The starting design is a 70-residue minibinder that lies along an exposed strand of its target, a DUF5615 family PIN-like protein from a Deltaproteobacteria bacterium.

Target sequence: MPEPPTALLIWVNAQMPPVLCRWIEEPQSIRAVHVSEIDLLTAENPEIYEKARFAGAVVLTKDEDFVQLQERRGAPPQLVWVTCGNLSNRQLKQLLLSRWKRTIELLRAGEPLVEINEGRATD

Starting binder sequence: GRPALDIAVLTADDRLLYVVPSLRRAERVLRRVGRRRPVRLRRAGRYYVVPPADMSEADFARFVRELRAR

Here is the predicted structure of the unmutated complex.
């Protein structure tokens, strides 16, 4: 029987807009901080990866470099990897929110890497 | 380093695929999700792609083509 769900801490990487944190936060359940809020805006990816491990944070990123880091170094941290073309903030919000409930379920089930794929039929 | 990990991929209409590094991992995923029938897997480079039960062959082929282009 799995343990009761704990609050998730999500670090939103630099190429994602800081307002994304407001899109995905849920009081007492999901906390989100942008890396600019924790003095990691200019940090290199390996440093962010290791600090997220210590903090127990999930890294939300568009950068494949984090997937390669996970392949080499292992989880934790868990990753949410967003694979999409050039999206406006409105389009990015729609993409994230359309997959978000299931993303959280997968993270809570222990998936080390969840990819949110744009998956458009016309692309 | 560590072996490659499974990727749980959420695509259009919130459909879930798994991209895995080996047939053994694909079989493990199929067992975990309760799939007992033969499932046609597709390769994408060094990875195997496990489709959800409700994905059409056309959609599956398109997804794999897009994955191979990355």
């Amino acid at each position: 029987m799995p343990e009761p769900p704990t609050a998730l801490l999500i670090w939103v990487n630099a190429q994602m807009p800081p307002v994304l944190c407001r899109w995905i936060e849920e009081p007492q359940s999901i906390r989100a901080v942008h890396v600019s809020e924790i003095d990691l805006l200019t940090a290199e990816n390996p440093e962010i990866y290791e600090k997220a491990r210590f903090a127990g944070a999930v890294v939300l990123t568009k950068d494949e470099d984090f997937v390669q880091l996970q392949e080499r170094r292992g989880a934790p941290p868990q990753l949410v990897w967003v694979t999409c073309g050039n999206l406006s903030n409105r389009q990015l919000k729609q993409l994230l929110l359309s997959r978000w409930k299931r993303t959280i379920e997968l993270l809570r089930a222990g998936e080390p890497l969840v990819e949110i794929n744009e998956g458009r039929a016309t692309d | 380093g560590r072996p490659a990990l499974d990727i749980a991929v959420l695509t259009a209409d919130d459909r879930l695929l798994y991209v895995v590094p080996s047939l053994r991992r694909a079989e493990r995923v199929l067992r975990r999700v309760g799939r007992r029938r033969p499932v046609r897997l597709r390769r994408a480079g060094r990875y195997y792609v496990v489709p959800p039960a409700d994905m059409s062959e056309a959609d599956f082929a398109r997804f794999v083509r897009e994955l191979r282009a990355r």

The binder's first strand pairs with the target through backbone hydrogen bonds, from binder A8 and L10 to target L113, E115 and N117. The L10 side chain rests against a target helix, among R99, R102, T103 and L106. Farther out, binder R32 and R70 form salt bridges with target E111 and E115. All structures and binding outcomes here are predictions, with no affinity measurements behind them.

## Positions 8 and 59

What does A8I together with D59S do, or, written as replacements, A8->I/D59->S? The mutant ranks better and becomes the current lead. On the binder's first strand, A8 offered only backbone bonds. I8 loses the one to target L113 but reaches L106 and E111 with its larger hydrophobic side chain.

In the second helix, D59 had no lasting contact, whereas S59 hydrogen-bonds to target D123 and the backbone of R120 and A121. A neutral hydroxyl plausibly suits that acidic neighborhood better than a carboxylate, though either replacement could account for the gain.

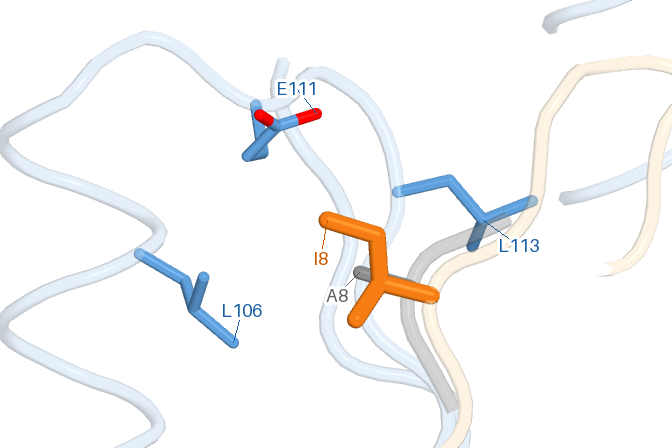
A8->I near target L106, E111 and L113, with the old side chain gray, the new one orange and target residues blue. Each close-up shows one of several predicted models, with close polar atoms joined by dashes; the text counts only contacts that most of the models share.

## Positions 62 and 70

How does R62->Y/R70->L fare? It scores far below the lead, and the model cannot place it reliably. Binder R62, in the second helix, only grazed target R120, while the terminal R70 lay against target W81 and paired with E115. Leucine cannot make that salt bridge and tyrosine adds a bulky ring, but their effects cannot be separated.

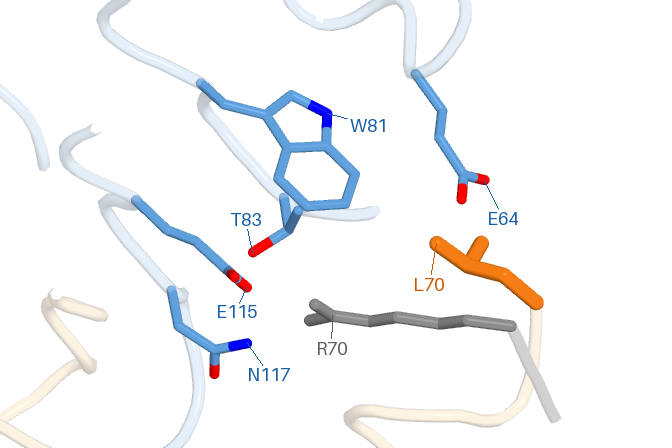
R70->L laid onto the earlier pose, with target E64, W81, T83, E115 and N117.

## Positions 15 and 58

What comes of R15->L/A58->V? This is a much poorer predicted binder, with no dependable pose. R15, on the binder's second strand, touched target A121, and A58, in the second helix, brushed target D123. Both replacements put branched hydrophobic groups by the target's largely polar tail, which may be a poor match.

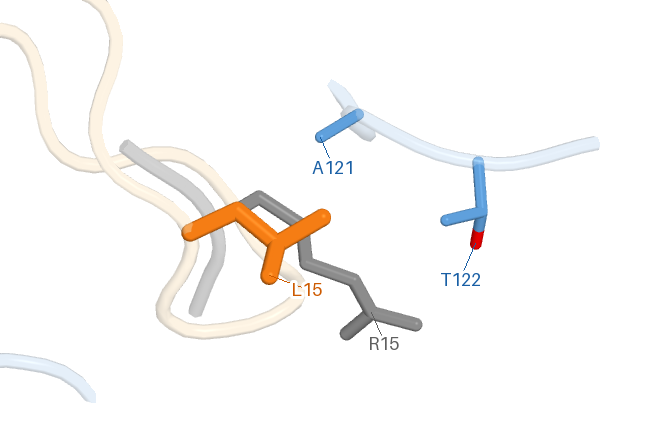
R15->L with target A121 and T122.

## Position 10

What happens with L10->K? By the model, the mutant is far less likely to bind, and its placement is uncertain. Binder L10 nestled among target R99, R102, T103, L106 and V114. Lysine would bring a positive charge into a partly greasy site flanked by two arginines, a likely source of the trouble.

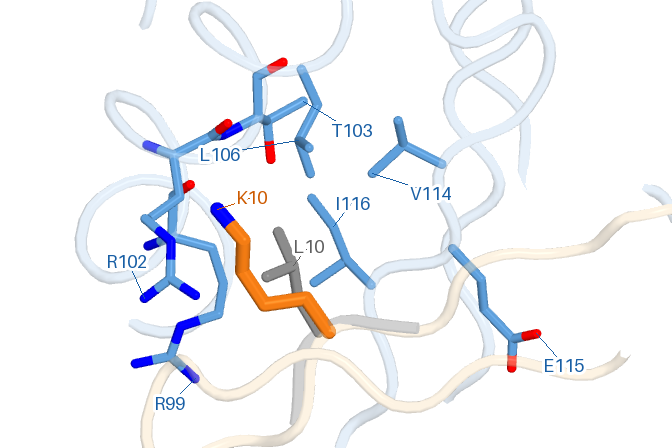
L10->K laid onto the earlier pose, with target R99, R102, T103, L106 and V114.

## Positions 7 and 12

Where does I7->V/A12->G land? Far below the lead, without a trustworthy pose. I7, on the binder's first strand, leaned on target L113. In the loop after that strand, A12 touched target E118 and made backbone bonds to R99, N117 and G119. Each replacement removes a carbon, and glycine also loosens the backbone, so lost packing or added flexibility could be responsible.

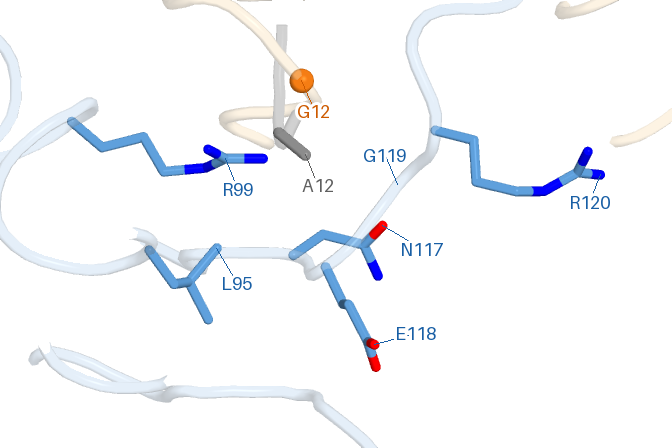
A12->G with target R99, N117, E118, G119 and R120.

## Position 16

Does L16->M change the picture? It ranks about level, and the lead is unchanged. On the binder's second strand, methionine lies against target R102 just as leucine did, so either hydrophobic chain seems adequate. Hydrogen bonds from binder S56 and S59 to target D123 disappear at no evident cost.

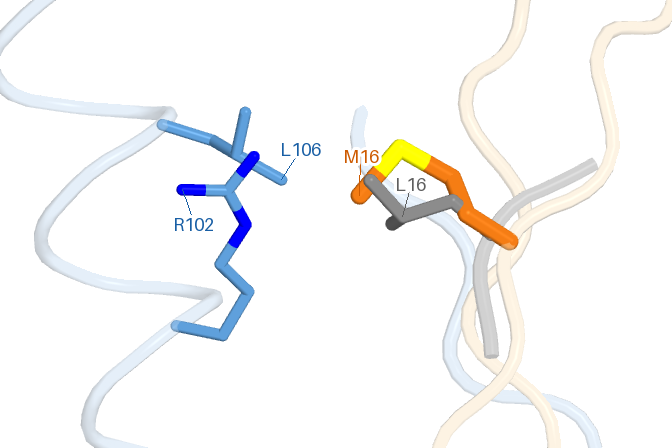
L16->M with target R102 and L106.

## Position 6

What is the effect of D6->S? The mutant is a better predicted binder and takes over as the lead. In the loop before the binder's first strand, D6 skimmed target L113, and S6 only skims P112 and L113. The gains lie nearby: binder L5 meets target V67, and I8 recovers the backbone bond to target L113. Serine may let the start of the strand settle more snugly.

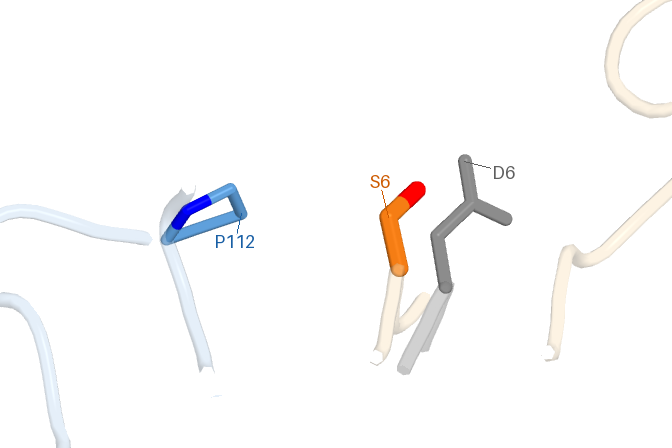
D6->S with target P112.

## Position 12

How does the complex respond to A12->F? The replacement is predicted to destabilize it severely, leaving no reliable pose. Binder A12 sat against target E118, its backbone bonded to N117 and G119. Such a close approach probably leaves no room for a phenyl ring.

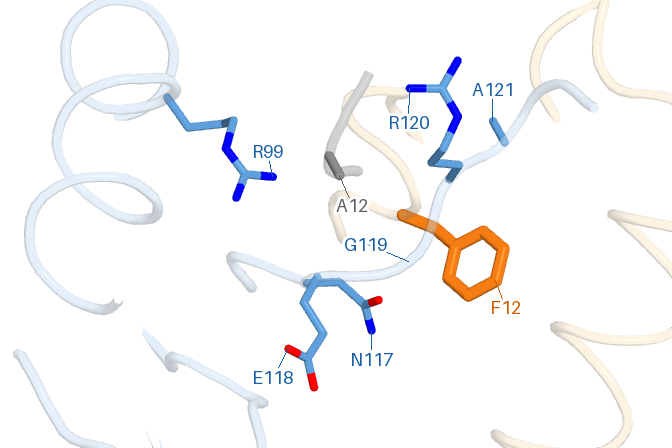
A12->F laid onto the earlier pose, with target R99 and N117 through A121.

## Position 70

What does R70->K do? It scores about the same as the lead and is not kept. Lysine preserves the charge at the binder's end but holds neither of arginine's contacts, with target W81 and E115. Elsewhere, binder L10 gains contact with target T103, L106 and V114, while L5, S56 and S59 lose some contacts. The salt bridge appears dispensable, at least with lysine here.

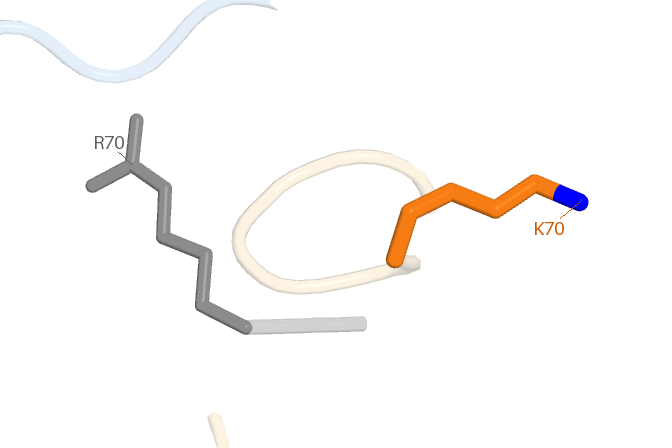
R70->K with the old binder laid onto the new pose and no target residue close enough to draw.

## Positions 13 and 62

How does D13->N/R62->K compare? It ranks far worse, and the model finds no convincing arrangement. Binder D13, in the loop between the first two strands, formed a salt bridge with target R120 and hydrogen bonds with A121 and T122. Asparagine keeps the shape but drops the charge. Since binder R62 only brushed target R120, D13->N is the likelier culprit, though it is not tested alone.

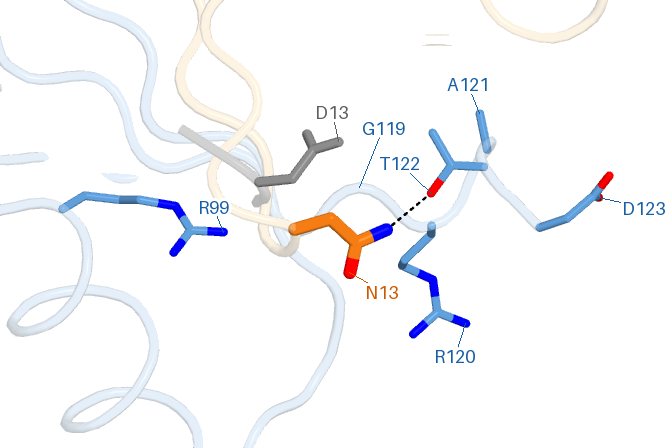
D13->N with target R99 and G119 through D123.

## Position 58

What follows from A58->G? By the model, this mutant is more likely to bind, and it becomes the current lead. In the binder's second helix, A58 scarcely reached target D123, and glycine has no lasting contact at all. Neighboring S59 even loses its hold on target A121. The contacts do not explain the improvement.

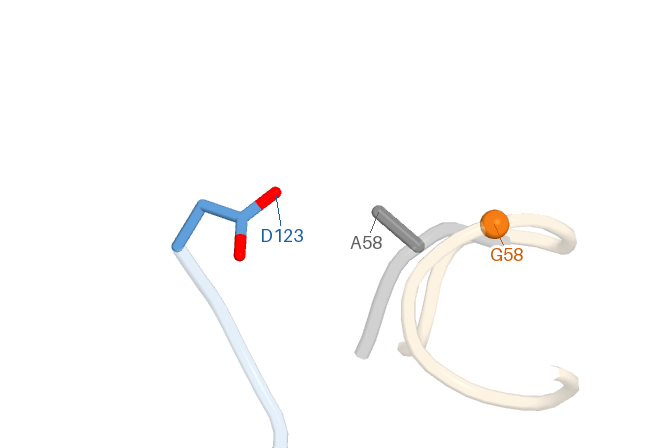
A58->G with target D123.

## Position 11

What about T11->S? The mutant scores far below the lead and cannot be placed with confidence. At the end of the binder's first strand, T11 touched target A121 and bonded through its backbone to R99. Serine keeps the hydroxyl but lacks the methyl group, which may matter both for packing and for threonine's preference for a strand shape.

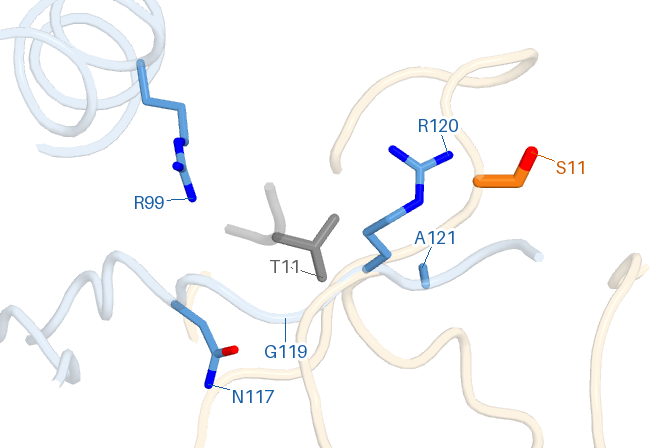
T11->S laid onto the earlier pose, with target R99, N117, G119, R120 and A121.

## Positions 6 and 16

How does S6->A/L16->M turn out? It is a far poorer predicted binder. Binder A6 grazes target P112 and L113 as serine did, and M16 only skims target R102 and L106, where leucine rested on R102. Binder P3, L5 and T11 lose touch with target R72, V67 and A121, respectively, although L10 gains contacts. L16->M was neutral on an earlier lead, which casts suspicion on the lost serine hydroxyl without proving the case.

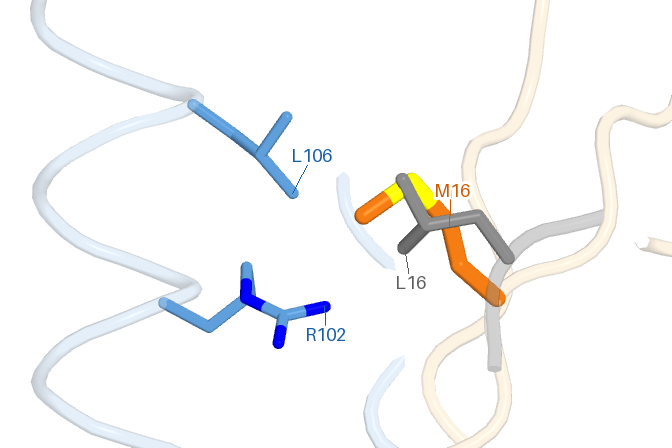
L16->M with target R102 and L106.

## Positions 9 and 10

What does the model make of V9->L/L10->D? It predicts a greatly destabilized complex with no settled pose. Binder V9 lay against target E115 and N117, and L10 against R99 and R102. Aspartate might seem a partner for those arginines, but it is short, costly to bury and a poor strand former. Leucine at position 9 also gives up valine's strand-friendly branching, so both could contribute.

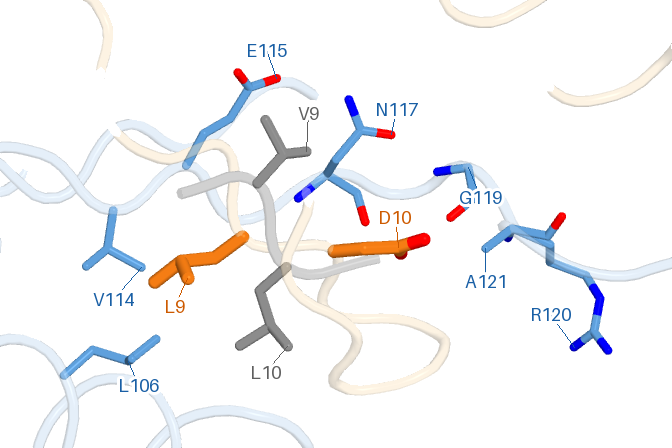
V9->L/L10->D laid onto the earlier pose, with target L106, V114, E115, N117 and G119 through A121.

## Position 47

Where does Y47->R rank? Far behind the lead, with its position on the target unresolved. Y47, on the binder's fourth strand, hydrogen-bonded to target E71. Arginine could in principle pair with that glutamate, so the result suggests that the ring matters, perhaps for holding the hydroxyl in place or supporting the binder's fold.

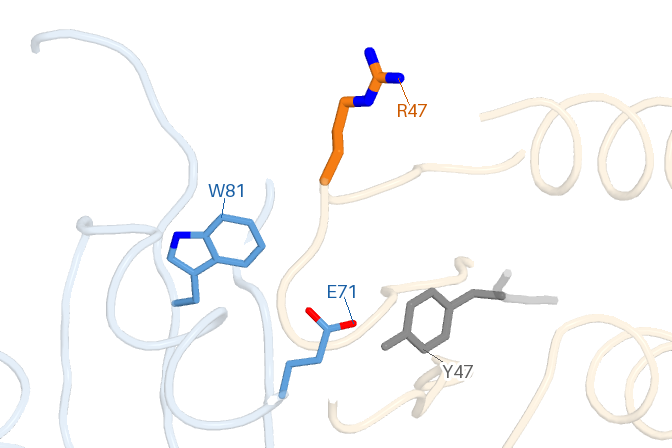
Y47->R laid onto the earlier pose, with target E71 and W81.

## Positions 14 and 15

What happens with D14->N/R15->N? The mutant is much less likely to bind, by the model, and has no clear pose. On the binder's second strand, D14 formed a salt bridge with target R102, and R15 touched target A121. The two asparagines remove that charge pair and shorten the reach at position 15, and either loss might be the costly one.

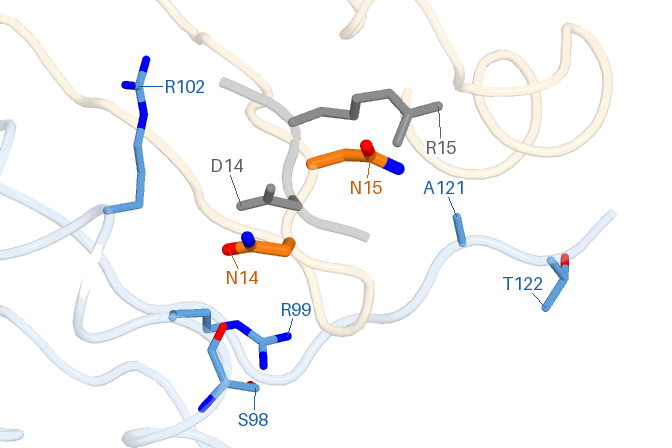
D14->N/R15->N with target S98, R99, R102, A121 and T122.

## Position 10 again

How does L10->Y fare? It ranks far worse, with no pose the model trusts. Binder L10 sat against target R99 and R102 while its backbone paired with E115 and N117. Tyrosine is uncharged but may be too large for the space. Together with the lysine and aspartate mutants, this points to a site that prefers a medium-sized aliphatic side chain.

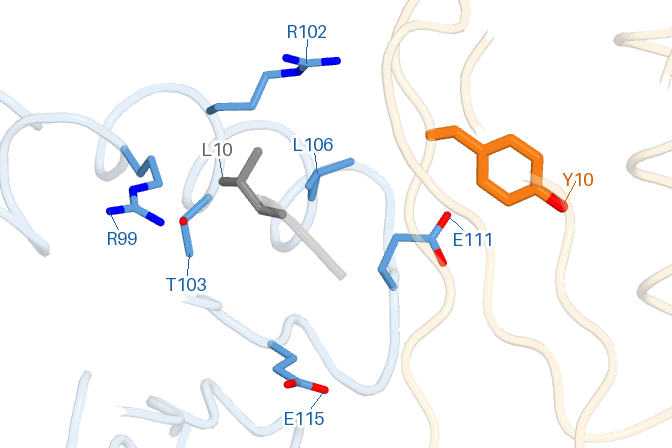
L10->Y laid onto the earlier pose, with target R99, R102, T103, L106, E111 and E115.

## Position 54

What is the result of D54->E? It scores below the lead. In a binder loop, D54 just reached target T122, and the longer glutamate only brushes A121 and T122. Binder L10 actually gains contact with target T103, L106 and V114, so the contacts leave the decline unexplained.

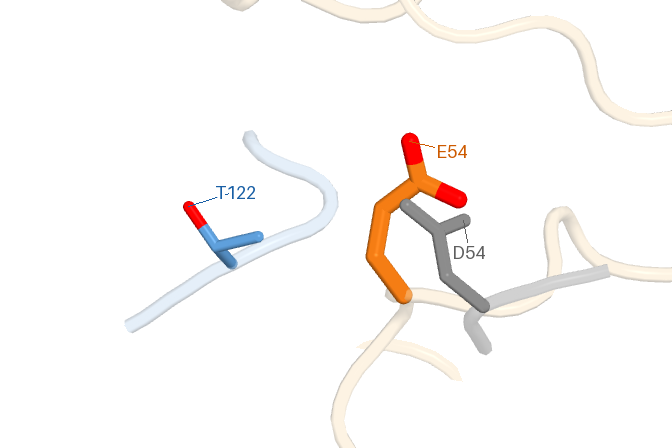
D54->E with target T122.

## Position 7

What does I7->G do to the complex? It is predicted to destabilize it greatly. Binder I7 rested on target L113, which glycine hardly reaches. The pose shifts, and although binder L10 gains contacts, P3, L5 and V9 lose theirs with target R72, V67 and N117, respectively. Isoleucine probably supplies both a hydrophobic anchor and stiffness for the strand.

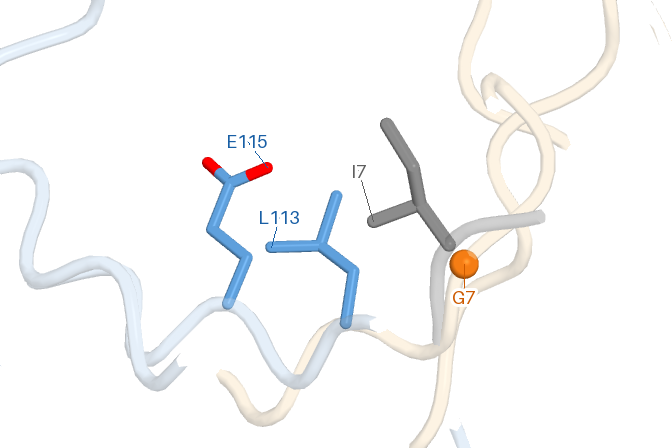
I7->G with target L113 and E115.

## What this target wants

The best design carries D6->S/A8->I/A58->G/D59->S. It ranks far better than the start and has a confidently predicted interface.

Final binder sequence: GRPALSIIVLTADDRLLYVVPSLRRAERVLRRVGRRRPVRLRRAGRYYVVPPADMSEGSFARFVRELRAR

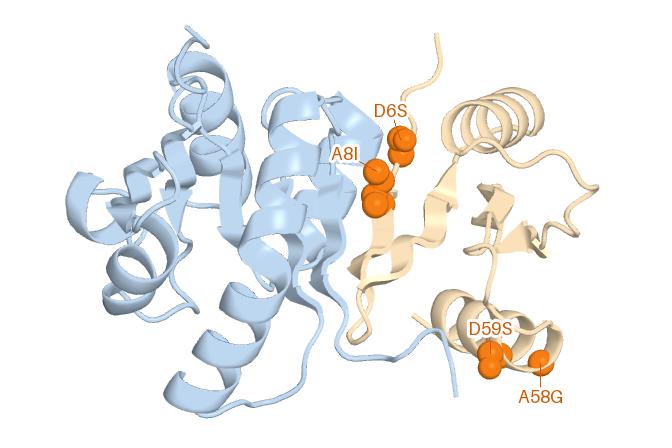
The final complex, with the target pale blue, the binder pale orange and side chains that differ from the start as orange spheres.

The predictions favor a binder strand that pairs with target L113 through N117 and carries closely fitting side chains: isoleucine at 7 against target L113, leucine at 10 against the target helix, and threonine at 11 by target A121. A small alanine follows at 12. Isoleucine at 8 also appears helpful, though it arrives together with serine at 59.

Around that strand, the model favors serine at binder position 6, glycine at 58, aspartate at 54 and tyrosine at 47, facing target E71. Binder D13 and D14, opposite target R120 and R102, look worth keeping, although each is changed only as part of a pair. There is some freedom at the edges, where L16->M and R70->K are each tolerated alone.

The predictions argue against charge or a large ring at binder position 10, bulk at 12, and trimming the side chains at 7 or 11. Extra contacts alone are a poor guide, since L10 touches more of the target in some mutants that rank worse.